# Substitutions in a nanobody against a two-component transcriptional regulator

The nanobody covers an N-terminal strand of its target, the end of a helix with the loop that follows, and a hydrophobic patch near the C terminus. The target is a two-component transcriptional regulator from Pseudomonadota, possibly a single domain of it.

Target sequence: MDTLTLDPSSHRVTVDGEALEMGPTEFRLLHFFMTHPERVYSRSQLLDRVWGRNTYVEERTVDVHILRLRKVLAPSGCDRFVQTVRGAGYRFSLQA

Starting nanobody: DVQLVESGGGLVQPGGSLRLSCAASGFTFSLYNMGWFRQAPGKEREFIGAIFYNERVIWYAYSEKGRFTISRDNSKNTLYLQMNSLRPEDTAVYYCAAAPRDGNFEENVKYWGQGTLVTVSS

Predicted complex (target, then binder):
């Protein structure tokens, strides 16, 4: 029911026009997911794509930011689009 | 035959608004992500934004400055672009595009419209 909108130029995410506050890492993670829907990405792939290839960040840090992203999206129900694929990683899917 | 037919272009003064429409036929509209591109004279075609097949998820290009709103109506097989606060640099041919549901939209455009000209001038 609610419309999820991401605007990179203003670094803004809204649901039905209401702004969602999130950290810069959650924003980049959501942006990546929305631009690459319906495909599963491992934690290492997400590190490379979202944090960058020369990061010293542990893979489990991805899980922390996925949790934070889901918490921001939960009141709108849009957290259902950010899915765990057991044993493989995460996916952004509109079949929630 | 697949067709994407844009309309609503024309001459508008700076600060004005236009609403572009893209009527789709020949494919199952609700199975495709849809988006808008534009090409100004002498420039490369540039992505504006896309809206997912579910009508509920929208994302805009980094260059977009918040003056444009994308929407779609799957019951009418139509994609829309609302353009506000128009400036001379928005003068371009605007193209409707359709891509499969998965993967990067810009890299996977399957169908293109012929374009509609928007001219912003005094």
């Amino acid at each position: 029911m609610d419309t999820l909108t991401l605007d990179p130029s203003s670094h803004r995410v809204t649901v039905d026009g209401e702004a969602l506050e999130m950290g810069p890492t959650e924003f980049r993670l959501l942006h990546f997911f929305m631009t690459h829907p319906e495909r599963v990405y491992s934690r290492s792939q997400l590190l490379d794509r979202v944090w960058g290839r020369n990061t010293y960040v542990e893979e489990r840090t991805v899980d922390v930011h996925i949790l934070r992203l889901r918490k921001v999206l939960a009141p709108s129900g849009c957290d259902r689009f950010v899915q765990t694929v057991r044993g493989a990683g995460y996916r952004f899917s509109l079949q929630a | 035959d697949v067709q994407l037919v844009e309309s609503g272009g024309g001459l508008v003064q700076p600060g004005g608004s236009l609403r572009l429409s893209c009527a789709a036929s020949g494919f199952t509209f609700s199975l495709y992500n849809m988006g808008w591109f534009r090409q100004a004279p002498g420039k490369e075609r540039e992505f504006i934004g896309a809206i997912f097949y579910n009508e509920r998820v929208i994302w805009y290009a980094y260059s977009e400055k918040g003056r444009f709103t994308i929407s779609r109506d799957n019951s009418k097989n139509t994609l829309y672009l609302q353009m506000n606060s128009l400036r001379p640099e928005d003068t371009a041919v605007y193209y409707c595009a359709a891509a499969p549901r998965d993967g990067n939209f810009e890299e996977n455009v399957k169908y293109w419209g012929q374009g509609t000209l928007v001219t912003v001038s005094s």

All structures and binding changes described here are computed predictions, not experimental observations. Numbering is sequential along each chain rather than by an antibody scheme.

Initially, binder Arg56 and Ile58 in CDR2 and framework Tyr60 pair their backbones with target Leu4 and Leu6, while CDR3 meets the target loop from Pro37 to Arg39. Every substitution is in the binder, and each trial is compared with the baseline, the best design so far.

Trial 1. Problem: What do p.Val57Ala and p.Gly103Val do together? Solution: Predicted affinity rises, and both enter the baseline. Ala57 only grazes the hydrophobic patch that valine covered, Val103 loses the backbone hydrogen bond to target Pro37, and binder Asp102 loses its salt bridge. New hydrogen bonds from binder Asn54 and Glu55 to target Leu94 and Thr3, respectively, may compensate.

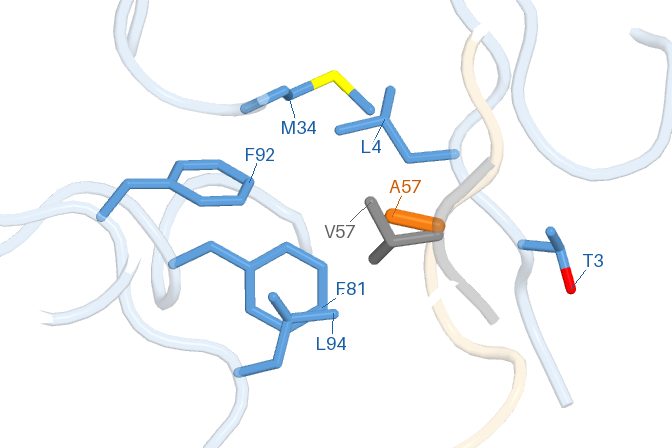
Binder p.Val57Ala, with the old side chain gray and the new orange, beside target Met34, Phe92 and Leu94 in blue. Throughout, dashed lines are the polar contacts of just the one model drawn; the text counts only contacts that most of the models share.

Trial 2. Problem: How do p.Phe52Asp, p.Glu55Gly and p.Ala57Val fare? Solution: The variant ranks far lower and cannot be placed reliably on the target. Binder Phe52 lay against target Met34, Pro37 and Leu94, a nonpolar surface that probably suits a carboxylate poorly, although this trial cannot separate the three substitutions.

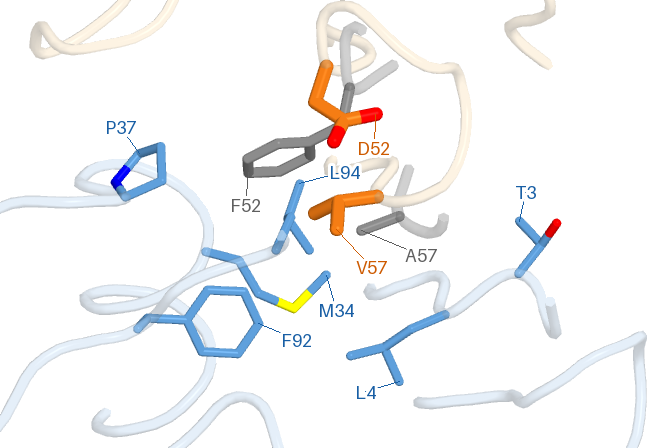
Binder p.Ala57Val and p.Phe52Asp with target Met34, Pro37, Phe92 and Leu94.

Trial 3. Problem: What follows from p.Phe52Val, p.Tyr53His and p.Arg56Asn? Solution: They are predicted to impair binding severely, and no dependable pose emerges. Shortening binder Phe52 and Arg56 may remove support at two places, around target Pro37 and at target Met1 and Phe81.

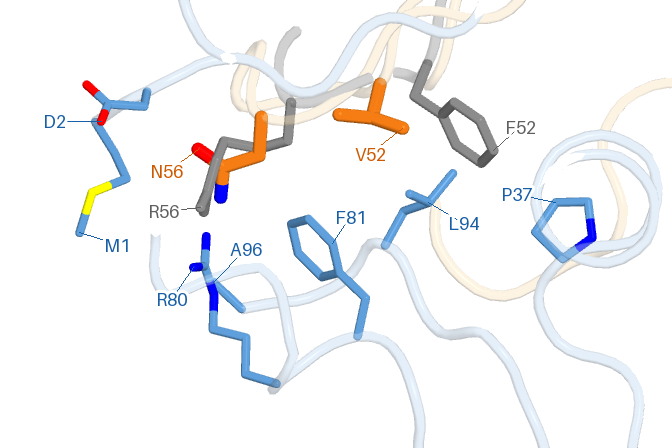
Binder p.Arg56Asn and p.Phe52Val with target Met1, Pro37, Phe81 and Leu94.

Trial 4. Problem: What happens with p.Ala99Gly, p.Val103Gly and p.Asn104Lys in CDR3? Solution: The calculation favors the set, which is carried forward. Gly103 regains its backbone hydrogen bond to target Pro37, and binder Asp102 again forms a salt bridge with target Arg39. Lys104 rests against target His36, replacing a hydrogen bond to the Thr35 backbone. Binder position 99 makes no lasting contact either way. The flexible glycines may help the loop settle.

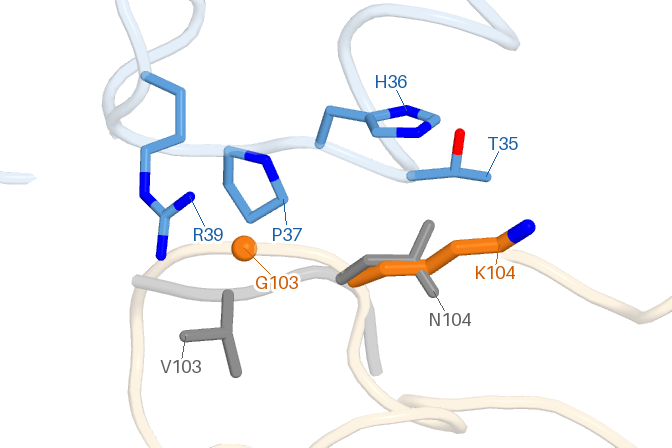
Binder p.Val103Gly and p.Asn104Lys with target Thr35, His36, Pro37 and Arg39.

Trial 5. Problem: How does the complex respond to p.Ile58Tyr and p.Arg101Phe? Solution: Predicted affinity falls steeply. Tyr58 keeps the backbone bond to target Leu4 but loses the one to Leu6, along with contact with Thr5. The bulky ring may disturb strand pairing more than the new packing of Phe101 against target Glu38 can repay.

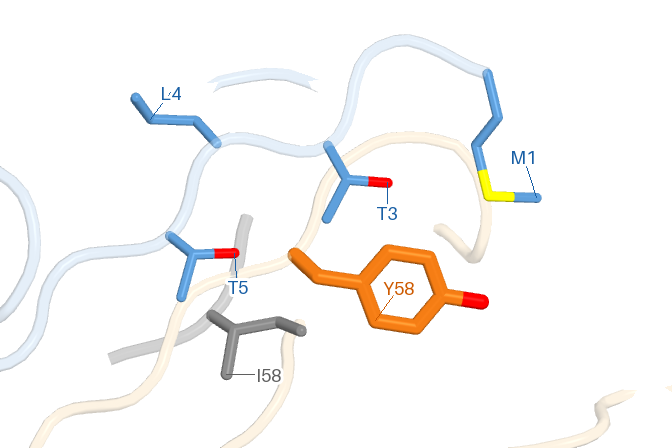
Binder p.Ile58Tyr with target Thr3, Leu4 and Thr5.

Trial 6. Problem: Where do p.Asn54Phe, p.Arg56Thr and p.Trp59Met place the design? Solution: It ranks much lower, with its binding geometry unresolved. In the baseline, Asn54 hydrogen-bonds to the backbone of target Leu94, Arg56 leans on target Met1 and Phe81, and Trp59 covers target Met34 and Thr35. Disturbing any of these could contribute.

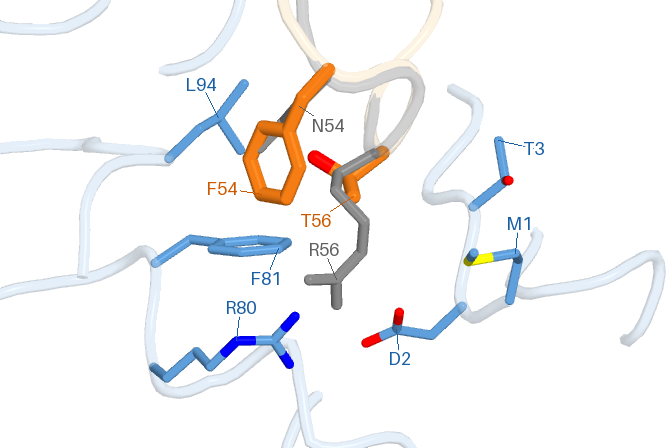
Binder p.Arg56Thr and p.Asn54Phe with target Met1, Phe81 and Leu94.

Trial 7. Problem: What is the effect of p.Phe52Met with p.Arg56Gln? Solution: The pair is predicted to destabilize the complex greatly. Met52 reaches target Pro37 and Leu94 but not Phe92. Gln56 removes a positive charge near target Arg80, yet loses the hydrogen bond to the Asp2 backbone. Hydrogen bonding to target Leu94 also disappears, so these losses seem to outweigh any relief of repulsion.

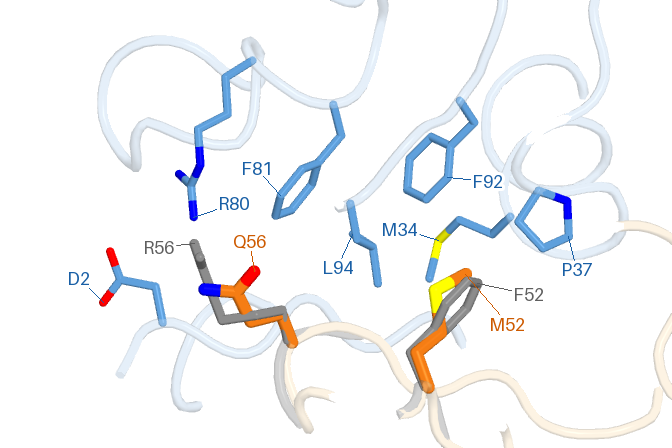
Binder p.Arg56Gln and p.Phe52Met with target Asp2, Arg80, Phe92 and Leu94.

Trial 8. Problem: What comes of p.Phe52Asp, p.Gly99Ala and p.Arg101Pro? Solution: The calculation strongly disfavors them. Asp52 retains target Leu94 but gives up Pro37 and Phe92, while binder positions 99 and 101 have little contact before or after. Lost aromatic packing is a plausible cause, though proline could also constrain CDR3.

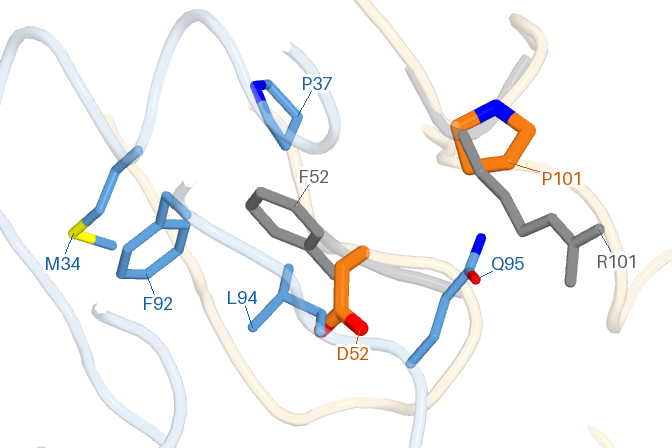
Binder p.Phe52Asp and p.Arg101Pro with target Pro37, Phe92, Leu94 and Gln95.

Trial 9. Problem: How do the aromatic substitutions p.Asn54Tyr, p.Asp102Trp and p.Lys104Tyr perform? Solution: Predicted affinity falls sharply, and the binder's placement is uncertain. Tryptophan cannot replace the salt bridge from Asp102 to target Arg39, and three large rings may be hard to accommodate.

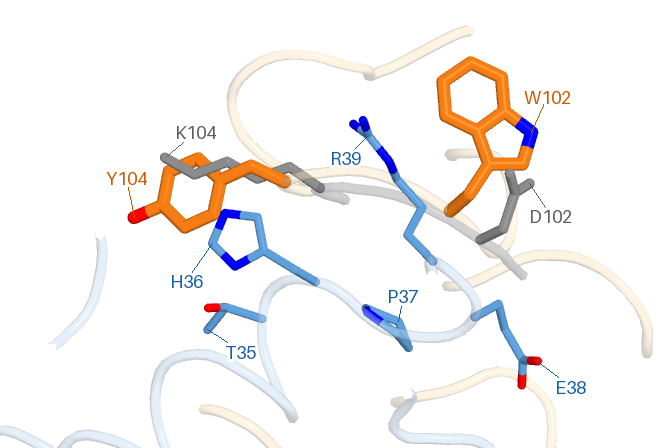
Binder p.Asp102Trp and p.Lys104Tyr with target His36, Glu38 and Arg39.

Trial 10. Problem: What does p.Ala57Val do alone? Solution: It is predicted to improve binding and joins the baseline. Alanine packed only against target Leu94, whereas valine also reaches Phe81 and Phe92. Filling this hydrophobic space apparently outweighs the hydrogen bonds lost by binder Tyr53, Asn54 and Glu55.

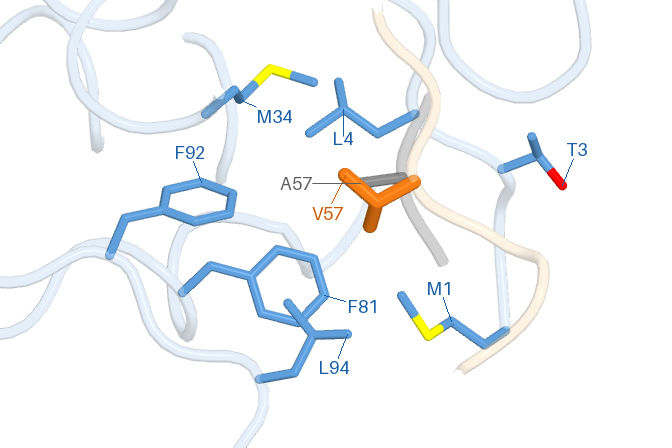
Binder p.Ala57Val with target Phe81, Phe92 and Leu94.

Trial 11. Problem: What about p.Tyr53Asn, p.Ile58Tyr and p.Lys104Leu? Solution: This combination ranks far below the baseline and yields no trustworthy pose. The replaced residues touched target Leu94, Thr5 and His36, respectively. Tyr58 may again upset strand pairing, but its share is unknown.

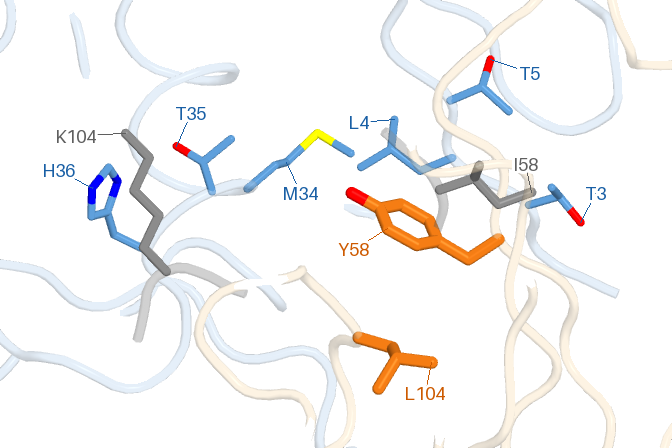
Binder p.Ile58Tyr and p.Lys104Leu with target Leu4, Thr5 and His36.

Trial 12. Problem: How do p.Tyr53Ala and p.Asp102His affect the interface? Solution: They are predicted to impair binding greatly. Ala53 no longer reaches target Leu94, and His102 merely brushes target Pro37 and Glu38, without the salt bridge to Arg39. Either loss could be responsible.

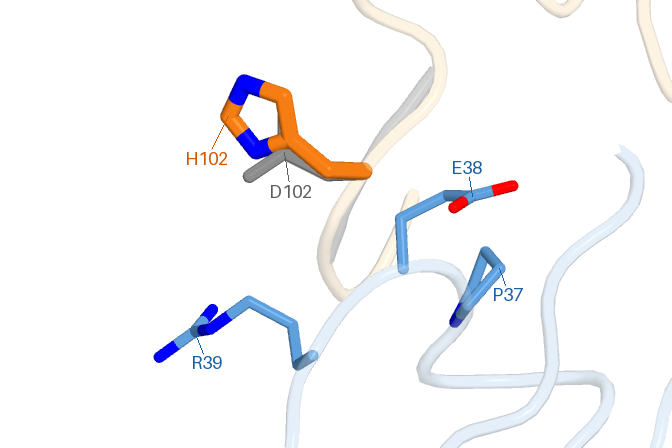
Binder p.Asp102His with target Pro37, Glu38 and Arg39.

Trial 13. Problem: What results from p.Trp59Tyr and p.Gly103Met? Solution: A large destabilization of the complex is predicted. The smaller ring of Tyr59 keeps target Thr35 but loses Met34. Met103 lacks the backbone bond to target Pro37, and the neighboring salt bridge goes too, as with valine. This suggests that a side chain here alters the loop's fit.

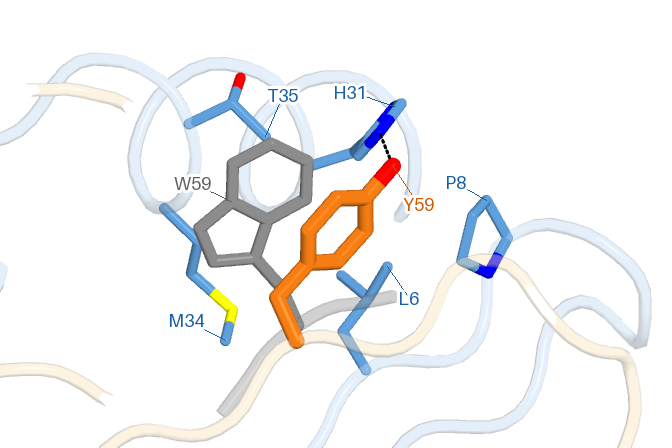
Binder p.Trp59Tyr with target Met34 and Thr35.

Trial 14. Problem: Which way does p.Asn54Ser move the prediction? Solution: Predicted affinity falls a long way. Serine only skims target Leu94, where asparagine packed, and binder Val57 loses target Phe81. Serine may be too short, although size alone seems insufficient, since the combinations with aromatic residues here also ranked far lower.

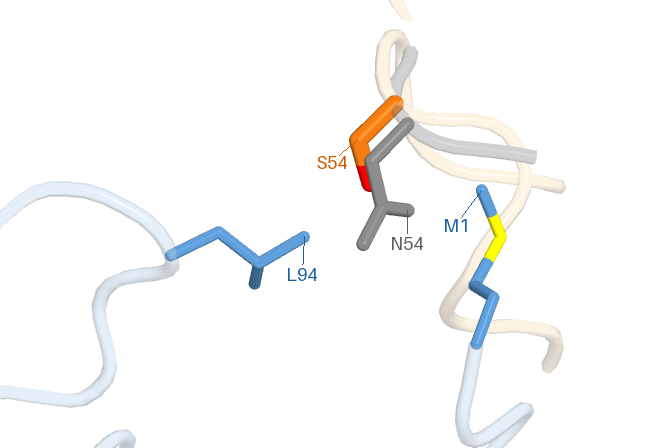
Binder p.Asn54Ser with target Met1 and Leu94.

Trial 15. Problem: How does p.Phe52Val fare by itself? Solution: It is heavily disfavored by the calculation. Valine holds target Leu94 but misses Pro37 and Phe92, and binder Asn54, Val57 and Trp59 each lose packing. Hydrophobicity without the ring's reach appears inadequate.

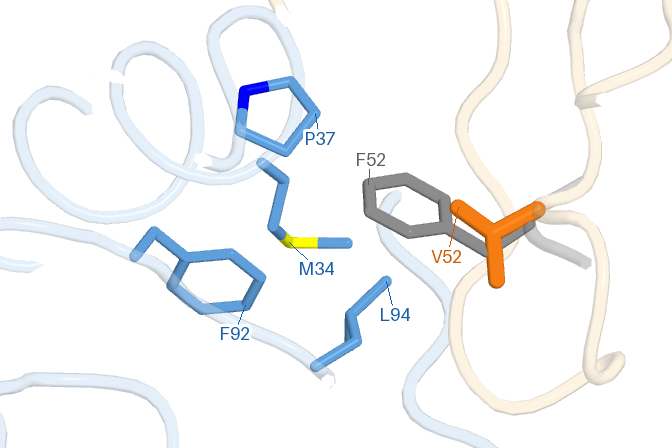
Binder p.Phe52Val with target Met34, Pro37, Phe92 and Leu94.

Trial 16. Problem: What do p.Val57Tyr and p.Phe105Leu bring? Solution: The design ranks much lower, with no reliable bound structure. Tyrosine may overfill the space among target Phe81, Phe92 and Leu94. Binder Phe105 had only glancing contact with target Thr35, but an effect on CDR3 shape remains possible.

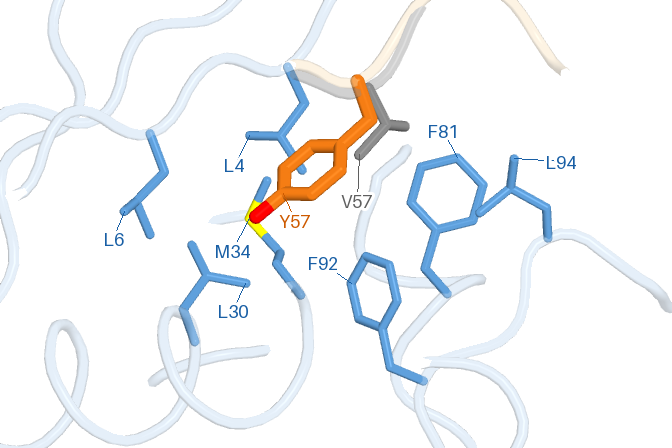
Binder p.Val57Tyr, laid onto the baseline's pose, with target Phe81, Phe92 and Leu94.

Trial 17. Problem: What does p.Phe52Asp do on its own? Solution: It is predicted to impair binding severely. Aspartate keeps only target Leu94, losing Pro37 and Phe92, and binder Trp59 loses target Met34. The resemblance to valine suggests that the missing ring matters, whatever the charge adds.

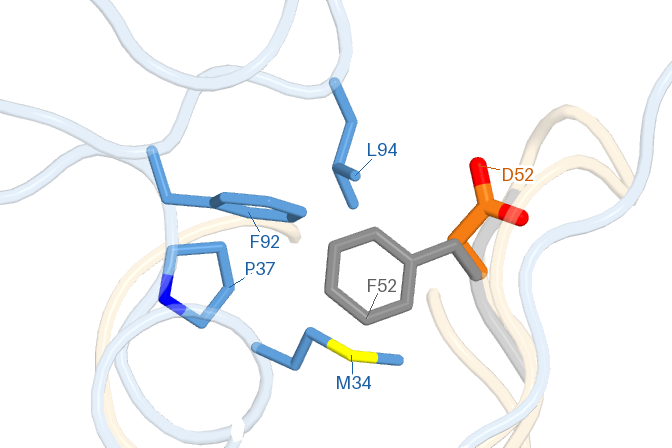
Binder p.Phe52Asp with target Met34, Pro37, Phe92 and Leu94.

The best design overall is the baseline from trial 10: DVQLVESGGGLVQPGGSLRLSCAASGFTFSLYNMGWFRQAPGKEREFIGAIFYNERVIWYAYSEKGRFTISRDNSKNTLYLQMNSLRPEDTAVYYCAAGPRDGKFEENVKYWGQGTLVTVSS

It ranks far higher than the start, and its interface is predicted with confidence. Because binder positions 57 and 103 return to their starting residues, it differs only by p.Ala99Gly and p.Asn104Lys, whose separate contributions are untested.

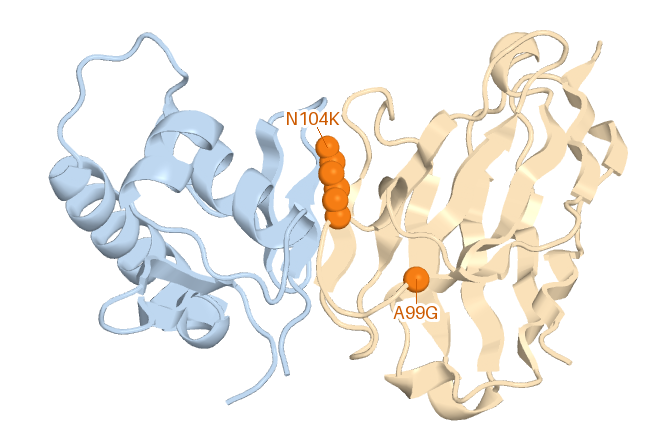
The final complex, with the target pale blue, the binder pale orange, and p.Ala99Gly and p.Asn104Lys as orange spheres.

What does this target want from a binder? The predictions favor backbone pairing from binder Arg56, Ile58 and Tyr60 to target Leu4 and Leu6, beside closely fitted packing. That means an aromatic Phe52 against target Pro37, Phe92 and Leu94, a compact, branched Val57 against target Phe81, Phe92 and Leu94, and a broad Trp59 over target Met34 and Thr35. Binder Tyr53 and Asn54 complete the cover of target Leu94.

In CDR3, the predictions favor glycines at 99 and 103, an acidic Asp102 facing target Arg39, and the long chain of Lys104 against target His36. Single substitutions argue most clearly against valine or aspartate at binder position 52, serine at 54 and alanine at 57. Tyrosine at 57 or 58 and loss of the acid at 102 also look unfavorable, though that evidence comes only from combinations.